# Nanobody variants against a MIP18 family-like domain-containing protein

The target is a MIP18 family-like domain-containing protein.

Target sequence: MAGEVTQERVMEALKEVYDPEIPFNVVDLGLVYGVEVDGRKVKVKMTLTAIGCPMSYFLVEMVRDVIKEKIPEVEDVEVDLVFDPPWTPDRIKPEVRRLLGI

Starting nanobody, numbered sequentially rather than by an antibody scheme: EVQLVESGGGVVQPGGSLRLSCAASGFTSNNYLMYWYRQAAGIERELIASITSGGNPFYVDSVKGRFTISRDNSENTMYLQMNSLRAEDTGLYYCAARDLRSLGEPGYEALYWGQGTLVTVSS

Co-folded model of the target and the binder:
Amino acid sequence: MAGEVTQERVMEALKEVYDPEIPFNVVDLGLVYGVEVDGRKVKVKMTLTAIGCPMSYFLVEMVRDVIKEKIPEVEDVEVDLVFDPPWTPDRIKPEVRRLLGI
Amino acid sequence: EVQLVESGGGVVQPGGSLRLSCAASGFTSNNYLMYWYRQAAGIERELIASITSGGNPFYVDSVKGRFTISRDNSENTMYLQMNSLRAEDTGLYYCAARDLRSLGEPGYEALYWGQGTLVTVSS
């Protein structure tokens, strides 16, 4: 039986995706606003730590690649970059904030 | 005044190694991120590695496994150990830093920059 594509599997895969400018994973940085799964199609709603970051394309491609690698059942990954609500450091997981000294 | 000063660049043969240093001054705490960027002739600067004050690193794919970033907070110095150097690694290597006290503030994205140190890989 082929494995089911689930929000939980997608979130776990996203923990392997690291922000190049603040080198922790995108989940722990609070960059993932939501995940939608429709069969084998995945939509990731996420943000960046700064508007206009030149690394945004690189991060989007990392998200797509990691999800497809970790969940081979996935047929399509759409990444929806959003900036409302604006990201703030309060979204960072507390233990990561402590490691950053903020 | 924040200052970043790179050193350790030079001429090396393909397959060789170099270690770059970046001395930071003017920060009031260790709470800043540090980066290495490089710029080949005629291209925009590109990020190649980053490191937190706690030593958590990131590398772009082109240098992963060959370069090692590290940081000594007691000396306010960051290092880049570059092994297995290739001709395409030739360029100006810049140290940069971001003060985390302003992280997430609207309209603030400023990096502090060093002057650069030249790495030339040629036979």
């Amino acid at each position: 039986m082929a494995g089911e594509v689930t929000q939980e599997r997608v979130m776990e895969a996203l923990k392997e995706v690291y922000d190049p400018e603040i080198p922790f994973n995108v989940v722990d940085l609070g960059l993932v606003y939501g995940v939608e799964v429709d069969g084998r199609k995945v939509k990731v709603k996420m943000t960046l730590t700064a508007i206009g970051c030149p690394m945004s394309y690189f991060l989007v491609e990392m998200v797509r690649d990691v999800i497809k690698e970790k969940i081979p059942e996935v047929e399509d990954v759409e990444v929806d970059l959003v900036f409302d609500p604006p990201w703030t450091p309060d979204r960072i997981k507390p233990e990561v904030r402590r490691l950053l000294g903020i | 005044e924040v200052q970043l000063v790179e050193s350790g660049g030079g001429v090396v043969q393909p397959g060789g190694s170099l270690r770059l240093s970046c001395a930071a001054s003017g920060f009031t705490s260790n709470n800043y991120l540090m980066y290495w960027y490089r710029q080949a002739a005629g291209i925009e600067r590109e990020l190649i590695a980053s490191i937190t004050s706690g030593g958590n690193p990131f590398y772009v794919d082109s240098v992963k496994g060959r370069f090692t970033i590290s940081r000594d907070n007691s000396e306010n110095t960051m290092y880049l150990q570059m092994n297995s150097l290739r001709a395409e690694d030739t360029g100006l290597y810049y140290c940069a830093a971001r003060d985390l006290r302003s992280l997430g503030e609207p309209g603030y994205e400023a990096l502090y920059w060093g002057q650069g140190t030249l790495v030339t890989v040629s036979s």

All structures, and every judgement of stronger, weaker or unchanged binding, are computed rather than measured.

## 1. T52A

T52, in the binder's CDR2, rests against target P23 and L100. In the T52A variant, predicted recognition of the target is improved over the starting design. Alanine keeps the contact with P23 and gives up target L100. The lost contact does not explain the gain, though a hydroxyl may be poorly accommodated so close to these nonpolar residues. This variant becomes the reference, the best design so far, on which further replacements are made.

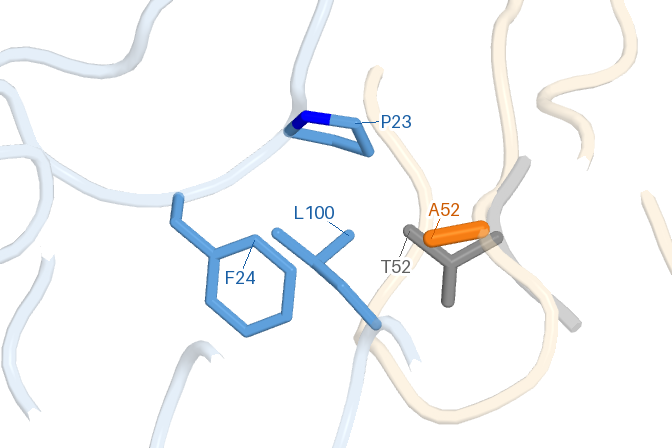
T52A beside target P23, F24 and L100, with the old side chain gray, the new one orange and target residues blue. Each close-up shows one of several predicted models, with close polar atoms joined by dashes; a bond that most other predictions lack is treated as absent in the text.

## 2. P57A and G107S

Binder P57 in CDR2 only grazes target P23, and G107 in CDR3 has no stable contact. The predicted binding outcome for P57A with G107S, compared with the reference, is a gain. A57 remains peripheral, but S107 hydrogen-bonds to target E21, and binder L100 now meets target I102. A hydroxyl donating to a carboxylate is a plausible benefit, although neither replacement is tested alone. Both are carried forward with T52A.

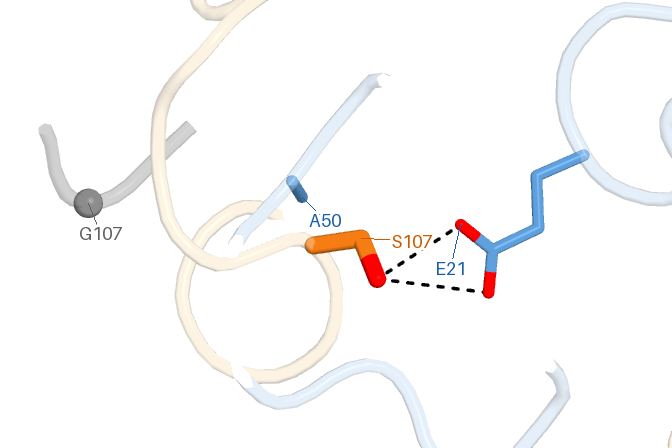
G107S near target E21 and A50, with the old binder superposed on the new pose.

## 3. N56Y

N56 in the binder's CDR2 lies against target F24. Following N56Y, predicted binding is reduced. Tyrosine retains F24 and reaches target L99, but binder A52 loses target P23. The ring may shift the loop in a way that outweighs its added hydrophobic contact. The reference keeps N56.

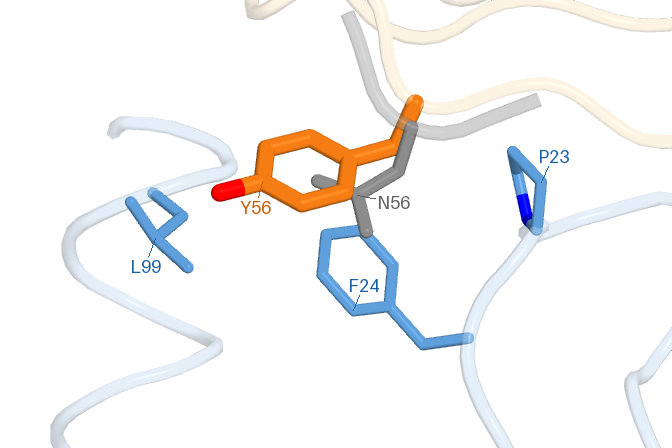
N56Y with target P23, F24 and L99.

## 4. G54I

Binder G54, also in CDR2, makes marginal contact with target L99. In the G54I variant, modelled recognition is about equal to that of the reference. Isoleucine lies against target F24 and L99, and binder N56 hydrogen-bonds to the backbone of target P23, while binder A52 loses its contact with that proline. These changes may cancel, and the replacement is not kept.

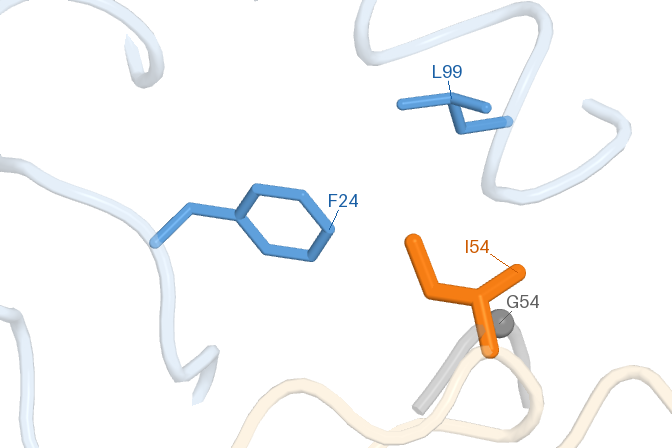
G54I beside target F24 and L99.

## 5. G54F and G104H

Binder G54 skims target L99, and G104 in CDR3 lightly brushes target T49 and W87. Against the reference, the computed binding outcome for G54F with G104H is a loss. F54 contacts target L99, H104 meets target P89, and binder N56 bonds to the target P23 backbone. However, binder A52 loses P23 and binder L100 loses target I102. Two rings in place of flexible glycines may disturb existing packing, though their effects cannot be separated. Neither is retained.

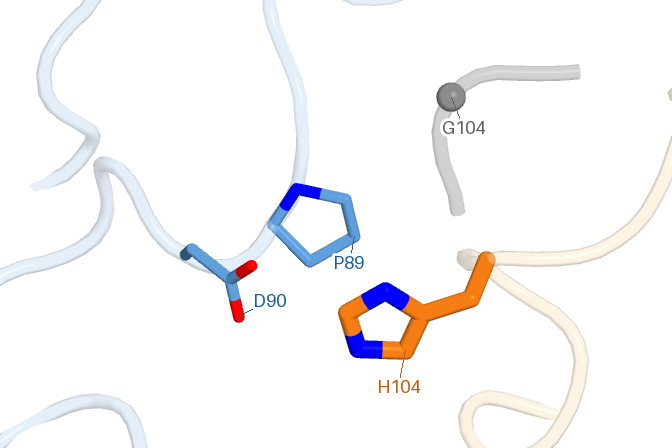
G104H near target P89 and D90, with the old binder superposed on the new pose.

## 6. A52I

In the current reference, binder A52 touches target P23 and F24. Following A52I, predicted binding is essentially unaltered. Isoleucine keeps both contacts and adds target L100, while the binder's own L100 loses target I102. There appears to be room for a larger, branched side chain, but no net reward for it, so A52 stays.

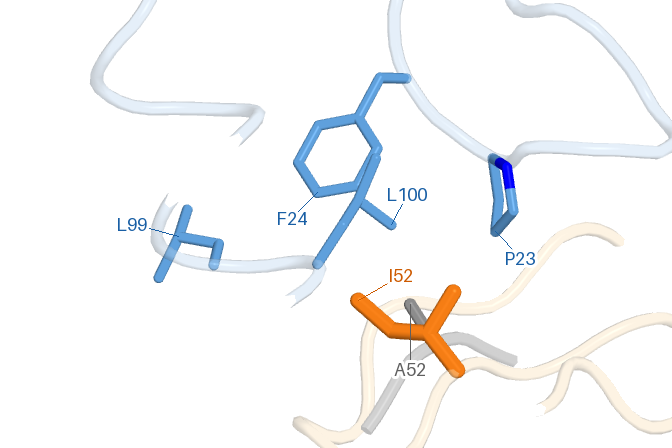
A52I among target P23, F24, L99 and L100.

## 7. A52E

A52E places a charged residue at the same binder position, against target P23 and F24. In this variant, predicted recognition roughly matches that of the reference. Glutamate also extends to target L100, perhaps packing through its methylene groups while its carboxylate stays solvated. With both isoleucine and glutamate tolerated, small size alone is unlikely to explain alanine's advantage over threonine. The reference is unchanged.

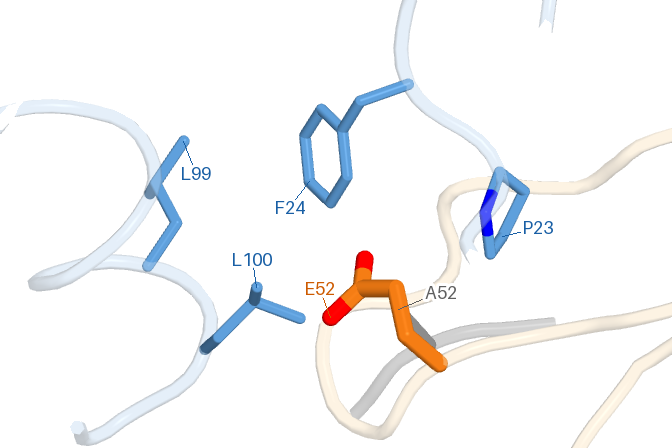
A52E among target P23, F24, L99 and L100.

## 8. N56V

N56V exchanges the binder's amide against target F24 for a branched hydrocarbon. The predicted binding outcome, relative to the reference, is a large loss. Valine still touches F24, and binder F58 gains target Y18, while binder A52 loses target P23. These modest changes do not account for so large an effect; branching near the backbone may suit this part of CDR2 poorly. The replacement is dropped.

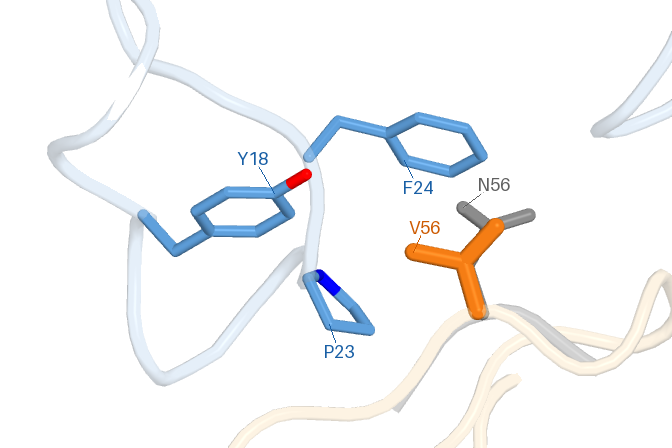
N56V with target Y18, P23 and F24.

## 9. Y35N and S107R

Binder Y35 in CDR1 lies against target E21 and hydrogen-bonds to its backbone, while binder S107 bonds to the same glutamate. Following Y35N and S107R, predicted binding is greatly reduced. N35 scarcely reaches E21, whereas R107 forms a salt bridge with it and touches target C53. Binder Y37 and S50 also gain contacts with E21, and binder N56 bonds to the target P23 backbone, but binder L103 loses target P89. The new interactions may fail to compensate for the missing tyrosine, although either replacement could be responsible. Neither is kept.

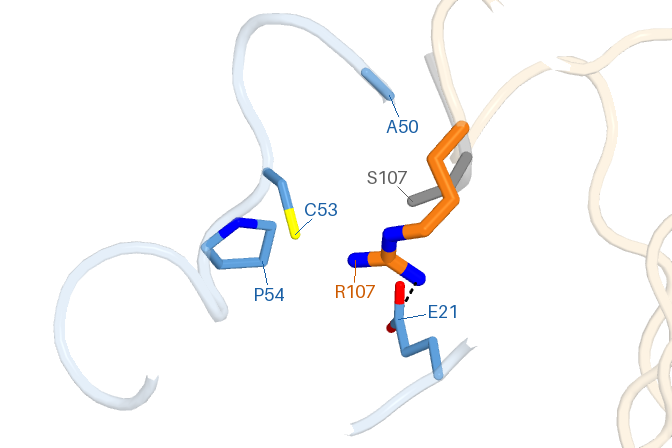
S107R with target E21, A50, C53 and P54.

## 10. S50M

S50 in the binder's CDR2 hydrogen-bonds to the backbone of target P20. In the S50M variant, predicted recognition is far poorer than in the reference. The complex cannot be modelled reliably, so the new contacts are unknown. Methionine lacks the hydroxyl and needs more space, which probably suits a close approach to the target backbone badly. S50 is retained.

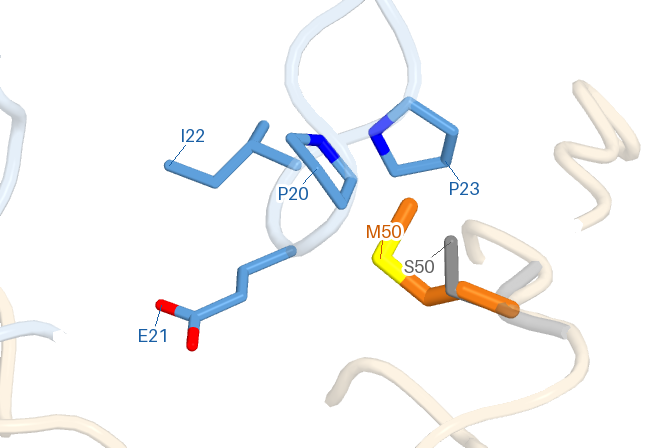
S50M superposed on the earlier design's pose, near target P20, E21, I22 and P23.

## 11. S50Q and L103D

This variant changes binder S50, the partner of the target P20 backbone, and L103 in CDR3, which lies against target I22 and P89. The computed binding outcome for S50Q with L103D is a large loss against the reference. Again, no trustworthy pose emerges. Glutamine can donate a hydrogen bond but may be too long here, and aspartate would bring charge to a nonpolar patch. Their shares of the loss are unknown, and both are discarded.

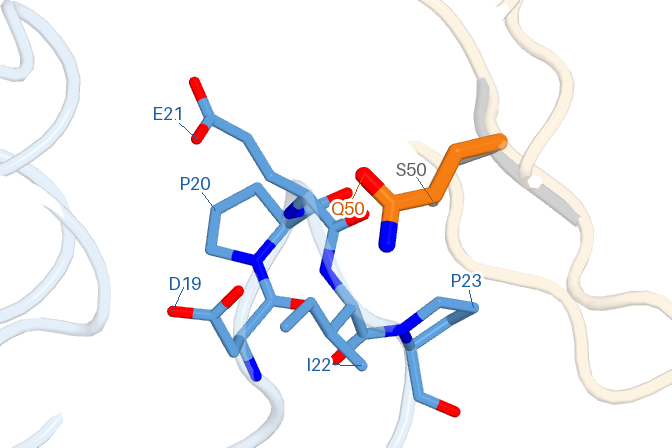
S50Q superposed on the earlier design's pose, near target D19 through P23.

## 12. Y35H

Y35H alters the binder ring that covers target E21 and bonds to its backbone. Following this replacement, modelled binding is reduced. Histidine still lies against E21 but loses the hydrogen bond, and binder Y108 gains target P54. The shorter side chain probably cannot reach as far as the tyrosine hydroxyl. The reference keeps Y35.

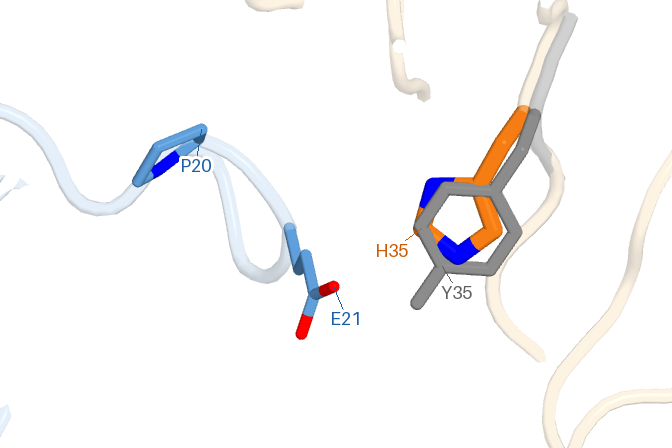
Y35H beside target P20 and E21.

## 13. L100Y and S107Y

In CDR3, binder L100 touches target L100 and I102, and binder S107 hydrogen-bonds to target E21. In the variant with L100Y and S107Y, predicted recognition is poorer than in the reference. Y100 keeps both partners. Y107 spreads over target E21, A50, C53 and P54 and forms a backbone-to-backbone hydrogen bond with target I51, but the bond to E21 disappears. That missing bond or the bulk at binder position 100 could outweigh the broader contact. Neither replacement is carried forward.

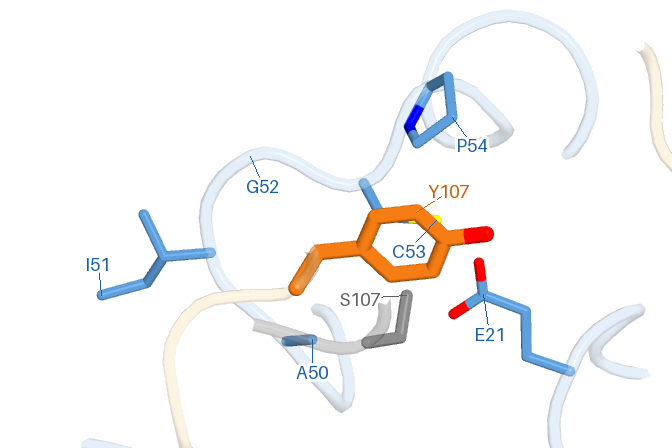
S107Y with target E21 and A50 through P54.

## 14. I51H and R98H

Binder I51 in CDR2 hardly contacts target P23. Binder R98 in CDR3, salt-bridged to target E21 in the starting design, only grazes it in the reference. The predicted binding outcome for I51H with R98H is a large loss. No dependable pose is available to explain it. Either residue might support the nanobody's loop structure, and arginine may also offer favorable charge near E21. The reference retains both original residues.

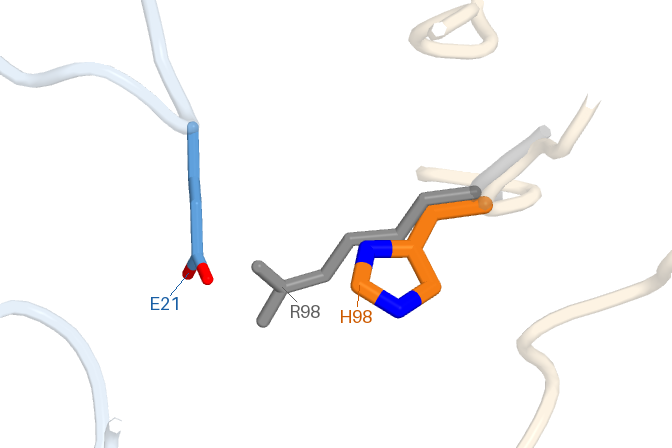
R98H superposed on the earlier design's pose, near target E21.

## 15. N56G

N56G removes the binder side chain that rests on target F24. Following this replacement, computed binding is reduced. Glycine makes only glancing contact with target P23 and F24. Since tyrosine and valine also fare worse despite touching F24, asparagine probably contributes a particular shape or polarity as well as contact. It remains in the reference.

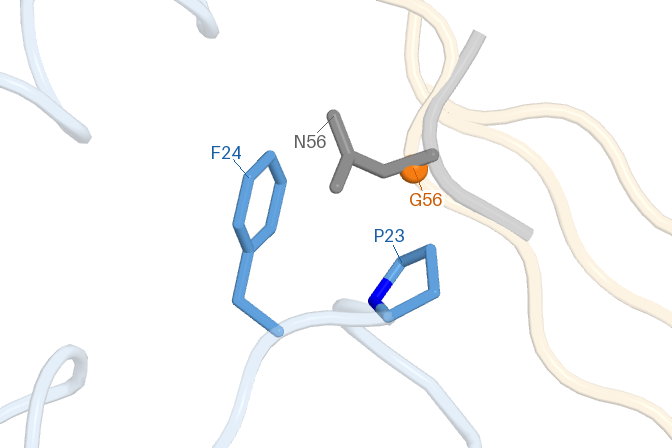
N56G beside target P23 and F24.

## 16. Y35R

Y35R puts a positive charge where binder Y35 lies against target E21 and bonds to its backbone. In this variant, predicted recognition is much poorer than in the reference. Arginine preserves both the packing and the backbone bond, so the contacts do not explain the loss. It forms no salt bridge, and its flexible chain may be a poor substitute for a rigid ring. Y35 stays.

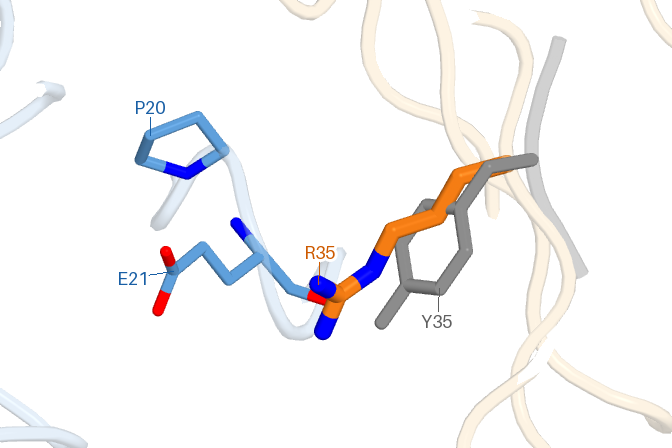
Y35R beside target P20 and E21.

## 17. L100V

L100V shortens the binder's CDR3 side chain that meets target L100 and I102. With the reference as the point of comparison, the predicted binding outcome is a gain. Valine keeps both partners, although binder N31 loses its bond to the target G101 backbone, and binder A52 and L103 lose target P23 and P89, respectively. The contacts offer no clear explanation; a compact side chain may simply fit this hydrophobic patch with less strain. L100V is carried forward.

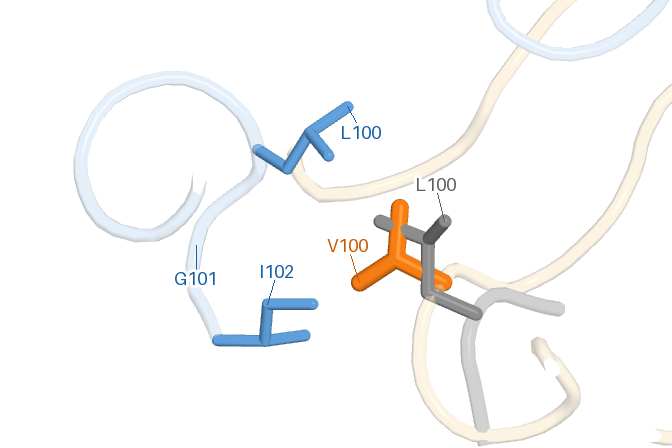
Binder L100V with target L100, G101 and I102.

## What the target asks of a binder

The best design combines T52A, P57A, L100V and G107S. Its predicted binding is far better than that of the starting nanobody, and its interface is modelled with confidence.

Sequence of this design: EVQLVESGGGVVQPGGSLRLSCAASGFTSNNYLMYWYRQAAGIERELIASIASGGNAFYVDSVKGRFTISRDNSENTMYLQMNSLRAEDTGLYYCAARDVRSLGEPSYEALYWGQGTLVTVSS

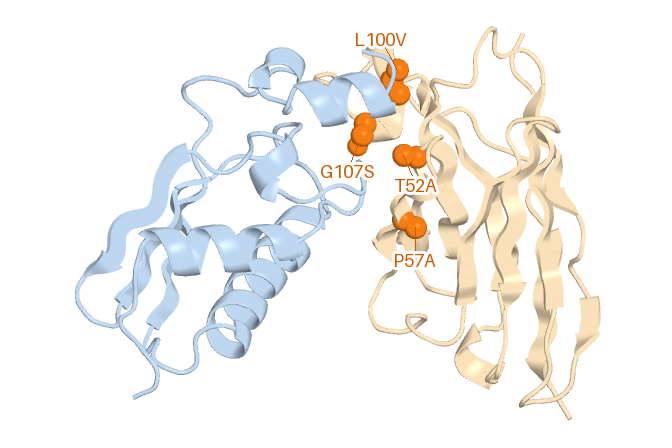
The whole final complex, with the target pale blue, the binder pale orange and side chains that differ from the start as orange spheres.

The predictions favor a binder that closely fits the target loop from P20 to F24. Binder Y35 and S50 hydrogen-bond to its backbone, and every variant that alters either fares worse, which argues for tyrosine at 35 and a small hydroxyl side chain at 50. Binder S107 adds a bond to target E21, though its benefit is not separated from that of P57A. Against target F24, asparagine is preferred at binder position 56 over tyrosine, valine and glycine.

Nonpolar contacts surround these bonds. Binder L47 and F58 both meet target P20 and reach the target's helical M55 and M62, respectively, while binder L103 covers target I22. At binder position 100, compact valine is favored against target L100 and I102. Binder position 52 accepts alanine, isoleucine or glutamate about equally, with threonine less favorable.

The predictions discourage longer side chains at binder position 50 and, on the evidence of paired replacements only, an acid at 103, histidines at 51 and 98, and rings at 54 and 104 or at 100 and 107. Added contacts, even a salt bridge to target E21, do not by themselves bring better predicted binding.